Substitutions in a nanobody designed against a Fictibacillus DmmA-like protein

The target was the dimethylamine monooxygenase subunit DmmA-like C-terminal domain-containing protein from Fictibacillus.

Target sequence: MKKVRKYIIIADEKGLELLRPLFRHSMTVEMLSFNEELADQLARQKIGTYLYAALPWQQLAQVRKWAEDAGFSDEEAEYMGYGEKEQHVYCCRCHAVGKDTVKCGECGLLLELSDHYSSLHDAYLAYPVL

Starting nanobody, numbered sequentially along the chain: QVQLVESGGGLVQAGGSLRLACIASGRTDILINMAWFRQAPGKEREFVAAISLSDGSTYYGESVKGRFTISRDNAKNTVYLQMNRLKPEDTAVYFCAASNIKIIRPSSILLYEFWGQGTQVTVSS

Backbone model:
């Protein structure tokens, strides 16, 4: 892989604080905004472009989808989320994924949310309350 | 570490001229872009002008294009803003800013890491 020609930054002010330690002297940088034009802007990027995105989790998820559709690989991008996540909950009893942190929507058992995040399920593990 | 100090602000009548200077000190060898921003009371900081220290390219905000000129004295690490045909709307605190990265759109204010304390420009009618 040849060296990076240009870095694209998609971040708000808080996100940029997270990214700033990654900047190196003389990097060529273009900042793009999270808006309705972004998907097209990403699709027009040329080879040698690296992406840094740092946004609240919900906005970041959208940027990741657009970047993947535009052809950015895992080796051409880095994503940093912050703030409150929409909580997805994996019920360890019935294996359903839902949004209710108190009760499983499929089996109806009361849940205790753990601090264990599963990347496979994109959800926090939850166990039935005995 | 980089320090930026502005000078040259003051009171001037509409139609007049002022020349601002920004003197960089410290690790000035790492600087790639330098720019001027301004802030009027109650408004957000607005891009005025920028210069690339690598190739000398200049960039101007729409409201000042044709009236303001940015330039550089490489021997002294000083950037100037010549402000001609000043209007009351130009009244603001003017800030010098700099970056150690190459910024494709120099109006991207969040990408400037180094800032001066600002100098007041007041244009009376």
């Amino acid at each position: 892989m040849k060296k990076v020609r240009k870095y694209i930054i998609i971040a708000d002010e808080k996100g940029l604080e997270l990214l700033r330690p990654l900047f190196r002297h003389s990097m060529t940088v273009e900042m793009l905004s999270f808006n309705e034009e972004l998907a097209d802007q990403l699709a027009r990027q040329k080879i040698g472009t690296y992406l840094y995105a740092a946004l609240p989790w919900q906005q970041l998820a959208q940027v990741r989808k657009w970047a993947e559709d535009a052809g950015f690989s895992d080796e051409e991008a880095e994503y940093m989320g912050y703030g409150e996540k929409e909580q997805h909950v994996y019920c360890c009893r019935c294996h359903a994924v839902g949004k209710d942190t108190v009760k499983c929507g499929e089996c109806g058992l009361l849940l205790e949310l753990s601090d264990h995040y599963s990347s496979l399920h994109d959800a926090y593990l939850a166990y039935p309350v005995l | 570490q980089v320090q930026l100090v502005e000078s040259g602000g003051g009171l001037v009548q509409a139609g007049g001229s002022l020349r601002l200077a920004c003197i960089a000190s410290g690790r000035t060898d790492i600087l790639i872009n330098m720019a001027w921003f301004r802030q009027a009371p109650g408004k957000e900081r607005e891009f005025v002008a920028a210069i690339s220290l690598s190739d000398g390219s200049t960039y101007y905000g729409e409201s000042v294009k044709g009236r303001f000129t940015i330039s550089r004295d490489n021997a002294k690490n000083t950037v100037y803003l010549q402000m001609n045909r000043l209007k009351p709307e130009d009244t603001a605190v003017y800030f010098c800013a700099a970056s150690n990265i190459k910024i494709i759109r120099p109006s991207s204010i969040l990408l400037y890491e180094f800032w001066g304390q600002g100098t007041q420009v007041t244009v009376s009618s």

All structures and effects on binding here are a model's predictions, and none was measured.

The predicted affinity of the p.Leu110Phe/p.Glu113Asp variant came out far behind the starting design, which served as the first template. In CDR3, Leu110 had rested against the target's Glu13, Leu16 and Met31, with a backbone hydrogen bond to Arg20, while Glu113 only grazed that arginine. The variant could not be placed reliably. A rigid ring may have fitted poorly beside the target's helix, or the shorter acid may have lost its reach. The template was kept.

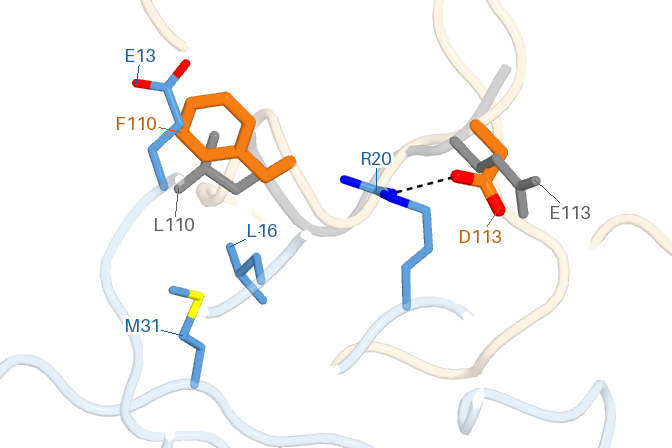
The p.Leu110Phe/p.Glu113Asp substitutions near target Glu13, Leu16, Arg20 and Met31, with old side chains gray, new ones orange and target residues blue. These views use one predicted model apiece and draw its polar contacts as dashes; the text counts only contacts that most of the models share.

For p.Ile101Gly/p.Ile103Leu, the model expected binding to fall sharply, so the template stayed. Ile101 in CDR3 had covered a hydrophobic patch formed by the target's Phe23, Met27 and Val29, whereas Ile103 just brushed Val29. No dependable binding mode emerged. Glycine would leave that patch bare and loosen the loop, a plausible cause, though the leucine could also have contributed.

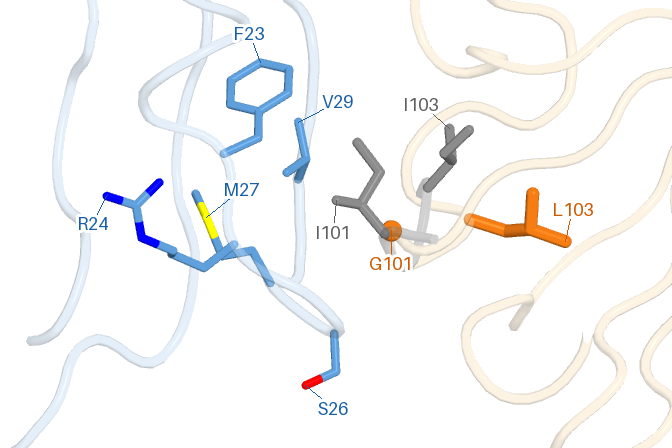
The p.Ile101Gly/p.Ile103Leu variant laid onto the earlier design's pose, near target Phe23, Arg24, Ser26, Met27 and Val29.

Carrying p.Ile103Leu/p.Ile104Glu, the binder was severely impaired in predicted binding and was dropped. Ile104 had paired its backbone with the target's Val29 and lain against Lys6, Thr28, Val29 and Glu30 on the target's strands. The new complex was too uncertain to read. Glutamate favors strand geometry less than isoleucine and might be repelled by the target's Glu30, but p.Ile103Leu was again a second suspect.

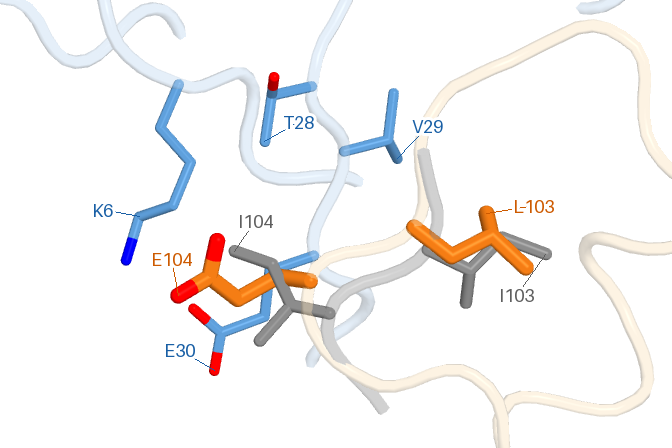
The p.Ile103Leu/p.Ile104Glu substitutions near target Lys6, Thr28, Val29 and Glu30.

Set against the template, p.Lys102Ser/p.Ser108Trp came out far behind in computed affinity and was not kept. Lys102 had made backbone hydrogen bonds with the target's Met27 and Val29 and leaned on Thr28. Ser108, further along CDR3, had only skimmed the target's Met31. The model found no convincing placement. Serine can make the same backbone bonds as lysine, so lost side-chain contact or crowding by tryptophan seemed likelier explanations.

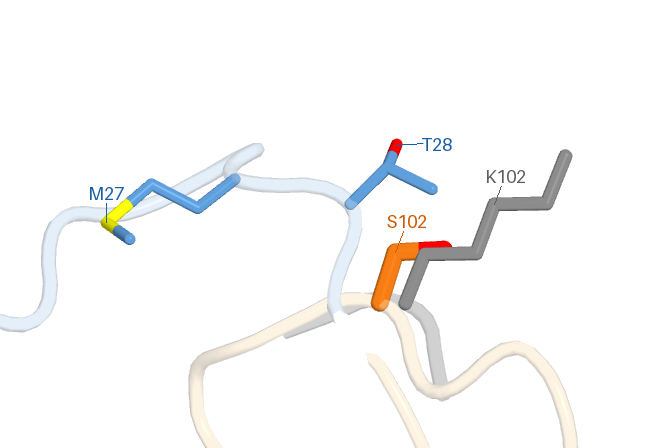
The p.Lys102Ser substitution near target Met27 and Thr28.

For p.Ile32Ala/p.Ile101Val, the model expected binding to rise. In CDR1, Ile32 had contacted the target's Ser26, while alanine only grazed His25. Val101 still covered the target's Phe23, Met27 and Val29, so a smaller branched side chain was apparently enough. Elsewhere, Glu113 settled against the target's Arg20, and Asn100 lost its backbone bond with Ser26. Trimming the side chains may have let the loops seat differently, though neither substitution could be credited alone. This variant became the template.

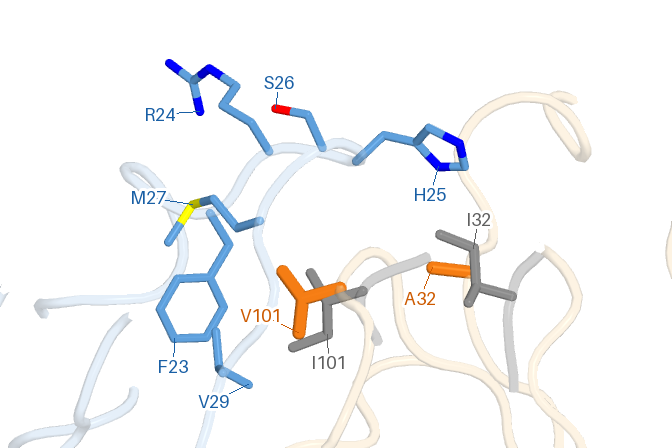
The p.Ile32Ala/p.Ile101Val substitutions near target Phe23, Arg24, His25, Ser26, Met27 and Val29.

With p.Met34Arg/p.Arg105Ile/p.Leu110Met, the binder was improved in predicted binding, and all three substitutions were carried forward. Position 34 in CDR1 made no lasting target contact before or after. Ile105 stayed against the target's Glu30 but gave up the arginine's salt bridge, which was evidently dispensable here. Leu110 had been contacting the target's Glu13 and Met31; methionine added Asp12 and Leu16 and kept the backbone bond to Arg20. Its flexible chain may have followed this surface more closely. Meanwhile, Asn100 gained a backbone bond with the target's His25 as Ile30 lost its own.

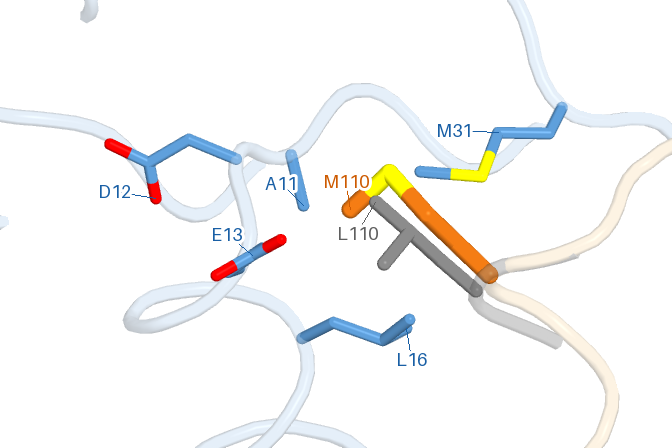
The p.Leu110Met substitution near target Ala11, Asp12, Glu13, Leu16 and Met31.

The modelled affinity of p.Asn100Ser/p.Tyr112Leu came out far behind the template, which remained in place. Ser100 preserved the backbone bond with the target's His25. Tyr112 in CDR3 had made only slight contact with the target's Arg20, which leucine lost, and Glu113 actually gained a salt bridge to that arginine. These contacts did not explain so large a drop. Perhaps one of the original side chains supported the loop's shape.

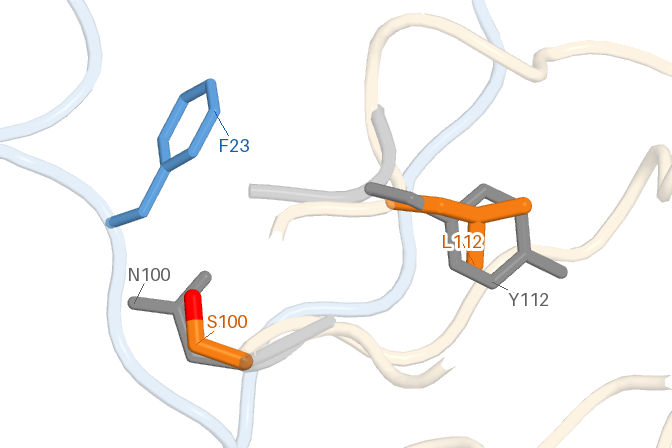
The p.Asn100Ser/p.Tyr112Leu substitutions, with target Phe23.

For p.Asp29Ser/p.Ile103Tyr/p.Ile105Arg, the model expected binding to fall steeply, and the variant was discarded. Asp29 in CDR1 and Ile103 had been marginal contacts, with the target's His25 and Val29 respectively, and Ile105 had lain against Glu30. The variant's position on the target was unresolved. Arg105 had been compatible with the interface earlier, which made the bulky tyrosine or the loss of Asp29 more suspect.

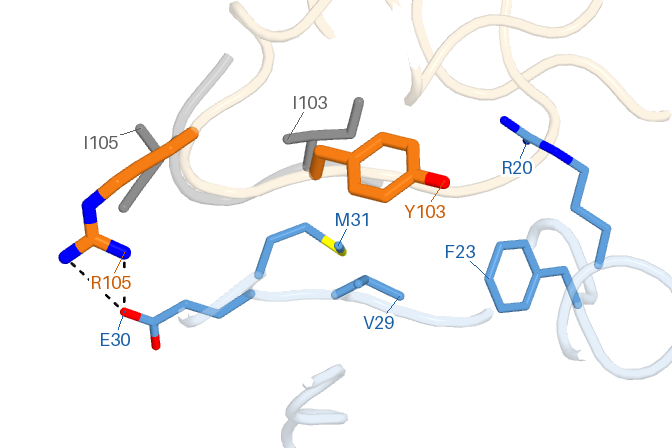
The p.Ile103Tyr/p.Ile105Arg substitutions near target Arg20, Phe23, Val29, Glu30 and Met31.

Carrying p.Ile30Val/p.Ser108Gly, the binder was greatly impaired in computed binding, leaving the template unchanged. Ile30 in CDR1 had only skimmed the target's His25, as Ser108 had Met31, yet the model could no longer settle on a complex. Such light contacts did not account for this. Glycine may have made CDR3 too flexible, although the valine was not tested separately.

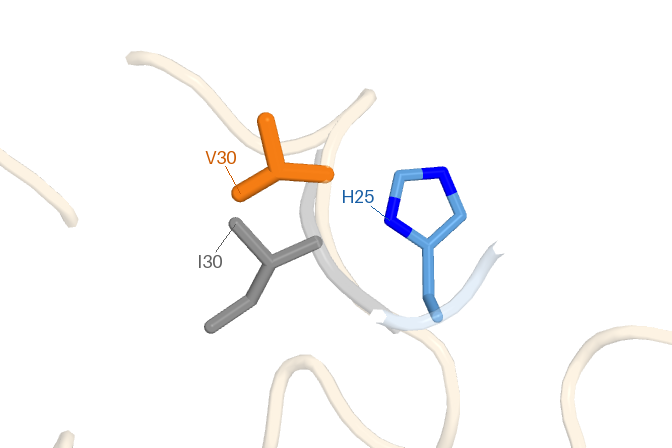
The p.Ile30Val substitution near target His25.

The predicted affinity of p.Ala32Ile/p.Ser108Gln/p.Leu111Val came out behind the template, so it was set aside. Ile32 made fuller contact with the target's His25, and Gln108 both rested on Met31 and hydrogen bonded to its backbone. In CDR3, Leu111 had spanned the target's Val29 and Met31; valine kept Met31 and gained a backbone bond to Arg20, but no longer reached Val29. Lost hydrophobic coverage may have outweighed the additions, or restoring Ile32 may have undone part of the earlier gain.

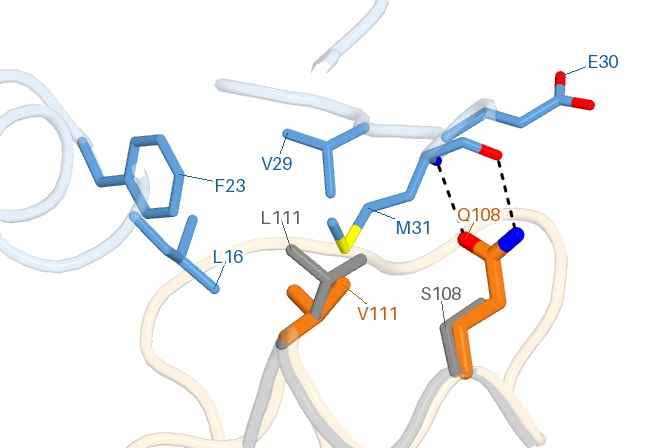
The p.Ser108Gln/p.Leu111Val substitutions near target Leu16, Phe23, Val29, Glu30 and Met31.

For p.Ser52Arg/p.Ile104Val, the model expected binding to rise, and this became the template. Position 52 in CDR2 had no consistent target contact as either residue. Val104 let go of the target's Thr28 but kept Lys6, Val29, Glu30 and the backbone pairing with Val29, while Lys102 gained contact with Ser26. Valine suits a strand, and its smaller size may have eased the fit, though an indirect effect of Arg52 could not be excluded.

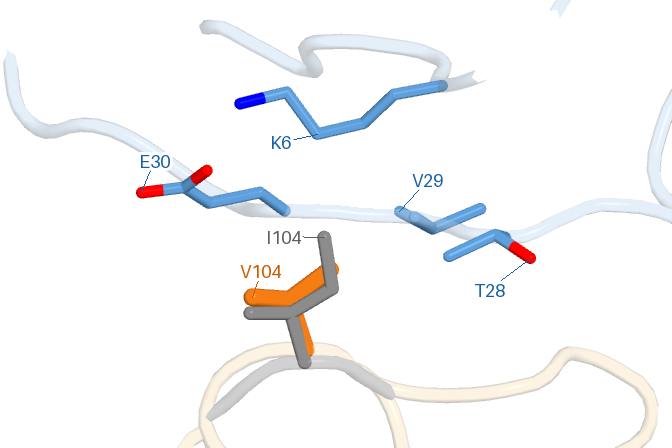
The p.Ile104Val substitution near target Lys6, Thr28, Val29 and Glu30.

Bearing p.Asn100Gly/p.Lys102Asn/p.Val104Ile, the binder was impaired in predicted binding and was not adopted. Gly100 lost the backbone bond with the target's His25 and merely brushed Arg24 and His25. Asn102 retained its backbone bonds and its contact with the target's Thr28, but lost the lysine's packing against Ser26 and Met27. Ile104 regained the target's Thr28. A looser hold on the target's loop seemed a reasonable explanation, although the return to isoleucine may also have cost something.

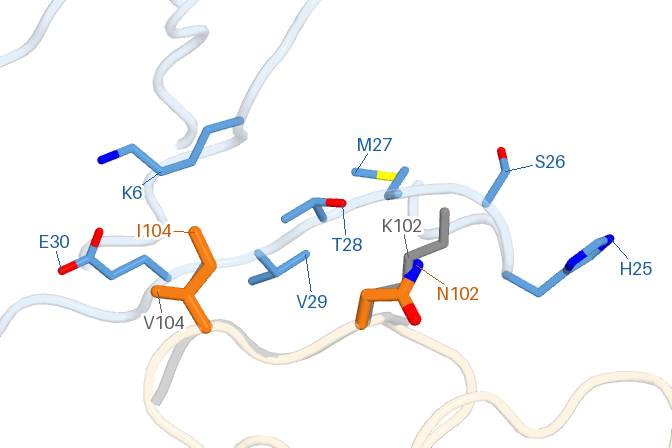
The p.Lys102Asn/p.Val104Ile substitutions near target Lys6 and the stretch from His25 to Glu30.

Against the same template, which was retained, p.Lys102Leu/p.Val104Glu came out behind in computed affinity. Like asparagine, Leu102 kept the backbone bonds and the target's Thr28 while losing packing against Ser26 and Met27, suggesting that lysine's long reach was useful. Glu104 remained paired with the target's Val29 and touched Lys6 and Glu30, but stopped packing against Val29 and formed no salt bridge with Lys6. It seemed to place a charge beside an acidic neighbor without compensation.

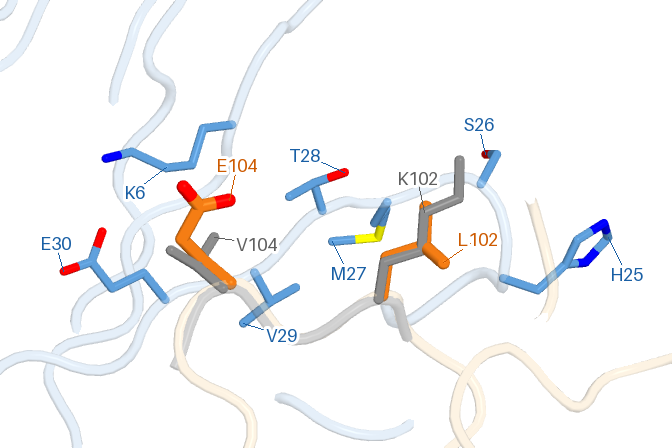
The p.Lys102Leu/p.Val104Glu substitutions near target Lys6 and the stretch from His25 to Glu30.

For p.Asp29Leu/p.Asn100Glu/p.Ile105Phe, the model expected a large fall in binding, and the template stood. Asp29 had been at the fringe of the target's His25, Asn100 had bonded to that residue's backbone, and Ile105 had contacted Glu30. No trustworthy complex was obtained. A charge near the target's Phe23 or a large ring beside Glu30 could have been unfavorable, and this was also another decline involving the loss of the binder's Asp29.

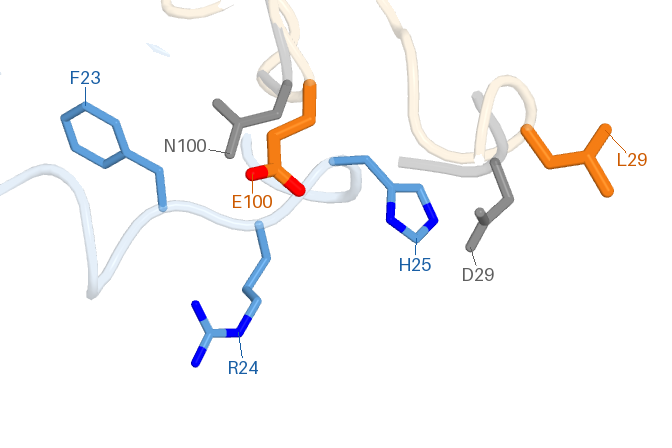
The p.Asp29Leu/p.Asn100Glu substitutions near target Phe23, Arg24 and His25.

Carrying p.Asn100Gln/p.Ser108Thr, the binder was improved in predicted binding, and both substitutions were kept. Gln100 preserved the backbone bond with the target's His25 and also reached Phe23. Thr108 turned serine's glancing touch on the target's Met31 into closer packing, while Ile105 lost contact with Glu30. Each new side chain added one carbon and stayed neutral and polar, which plausibly filled small gaps without crowding.

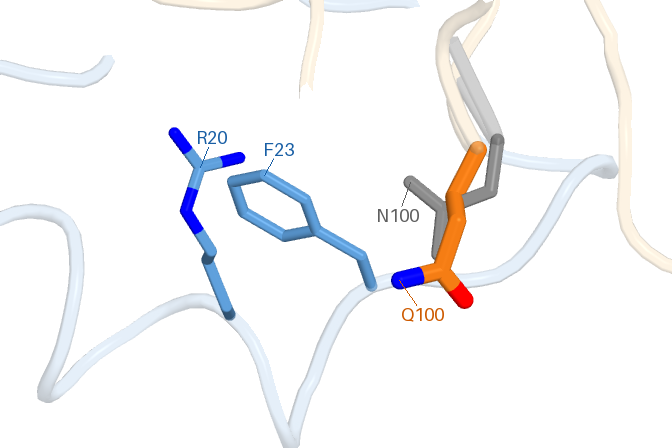
The p.Asn100Gln substitution near target Arg20 and Phe23.

That variant was the best overall, with a confidently modelled interface and predicted binding far better than the start. It carried p.Ile32Ala/p.Met34Arg/p.Ser52Arg/p.Asn100Gln/p.Ile101Val/p.Ile104Val/p.Arg105Ile/p.Ser108Thr/p.Leu110Met.

Final sequence: QVQLVESGGGLVQAGGSLRLACIASGRTDILANRAWFRQAPGKEREFVAAIRLSDGSTYYGESVKGRFTISRDNAKNTVYLQMNRLKPEDTAVYFCAASQVKIVIPSTIMLYEFWGQGTQVTVSS

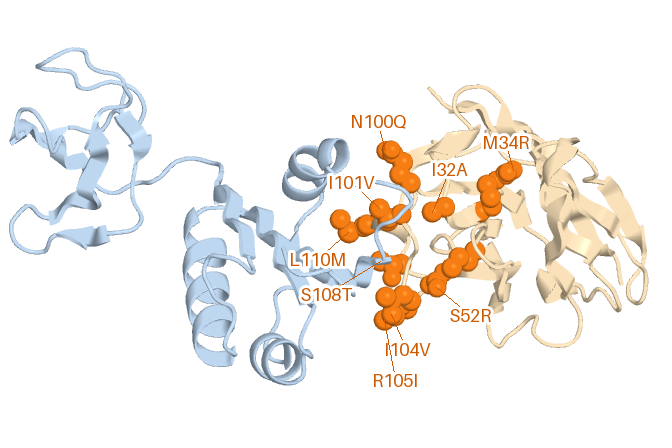
The final complex, with the target pale blue, the binder pale orange and side chains that differ from the start as orange spheres.

For this target, the predictions favored an interface carried by CDR3, with backbone pairing from binder positions 100, 102 and 104 to the target's His25, Met27 and Val29. The preferred side chains were neutral glutamine at 100, compact branched valines at 101 and 104, and long lysine at 102. The target's Phe23, Val29 and Met31 called for hydrophobic cover, supplied by Val101, Leu111 and the small Thr108, with flexible Met110 extending toward the helix. Glu113 ended in a salt bridge with the target's Arg20, and alanine sufficed at 32 beside His25.

The predictions disfavored variants with glycine at 100, 101 or 108, glutamate at 100 or 104, new aromatic rings at 103, 105, 108 or 110, or shorter side chains at 102 or 111. Variants replacing the binder's Asp29, Ile30, Ile103 or Tyr112 also fared badly, despite the light contacts there. Because substitutions always came in groups, these preferences are inferences about each position.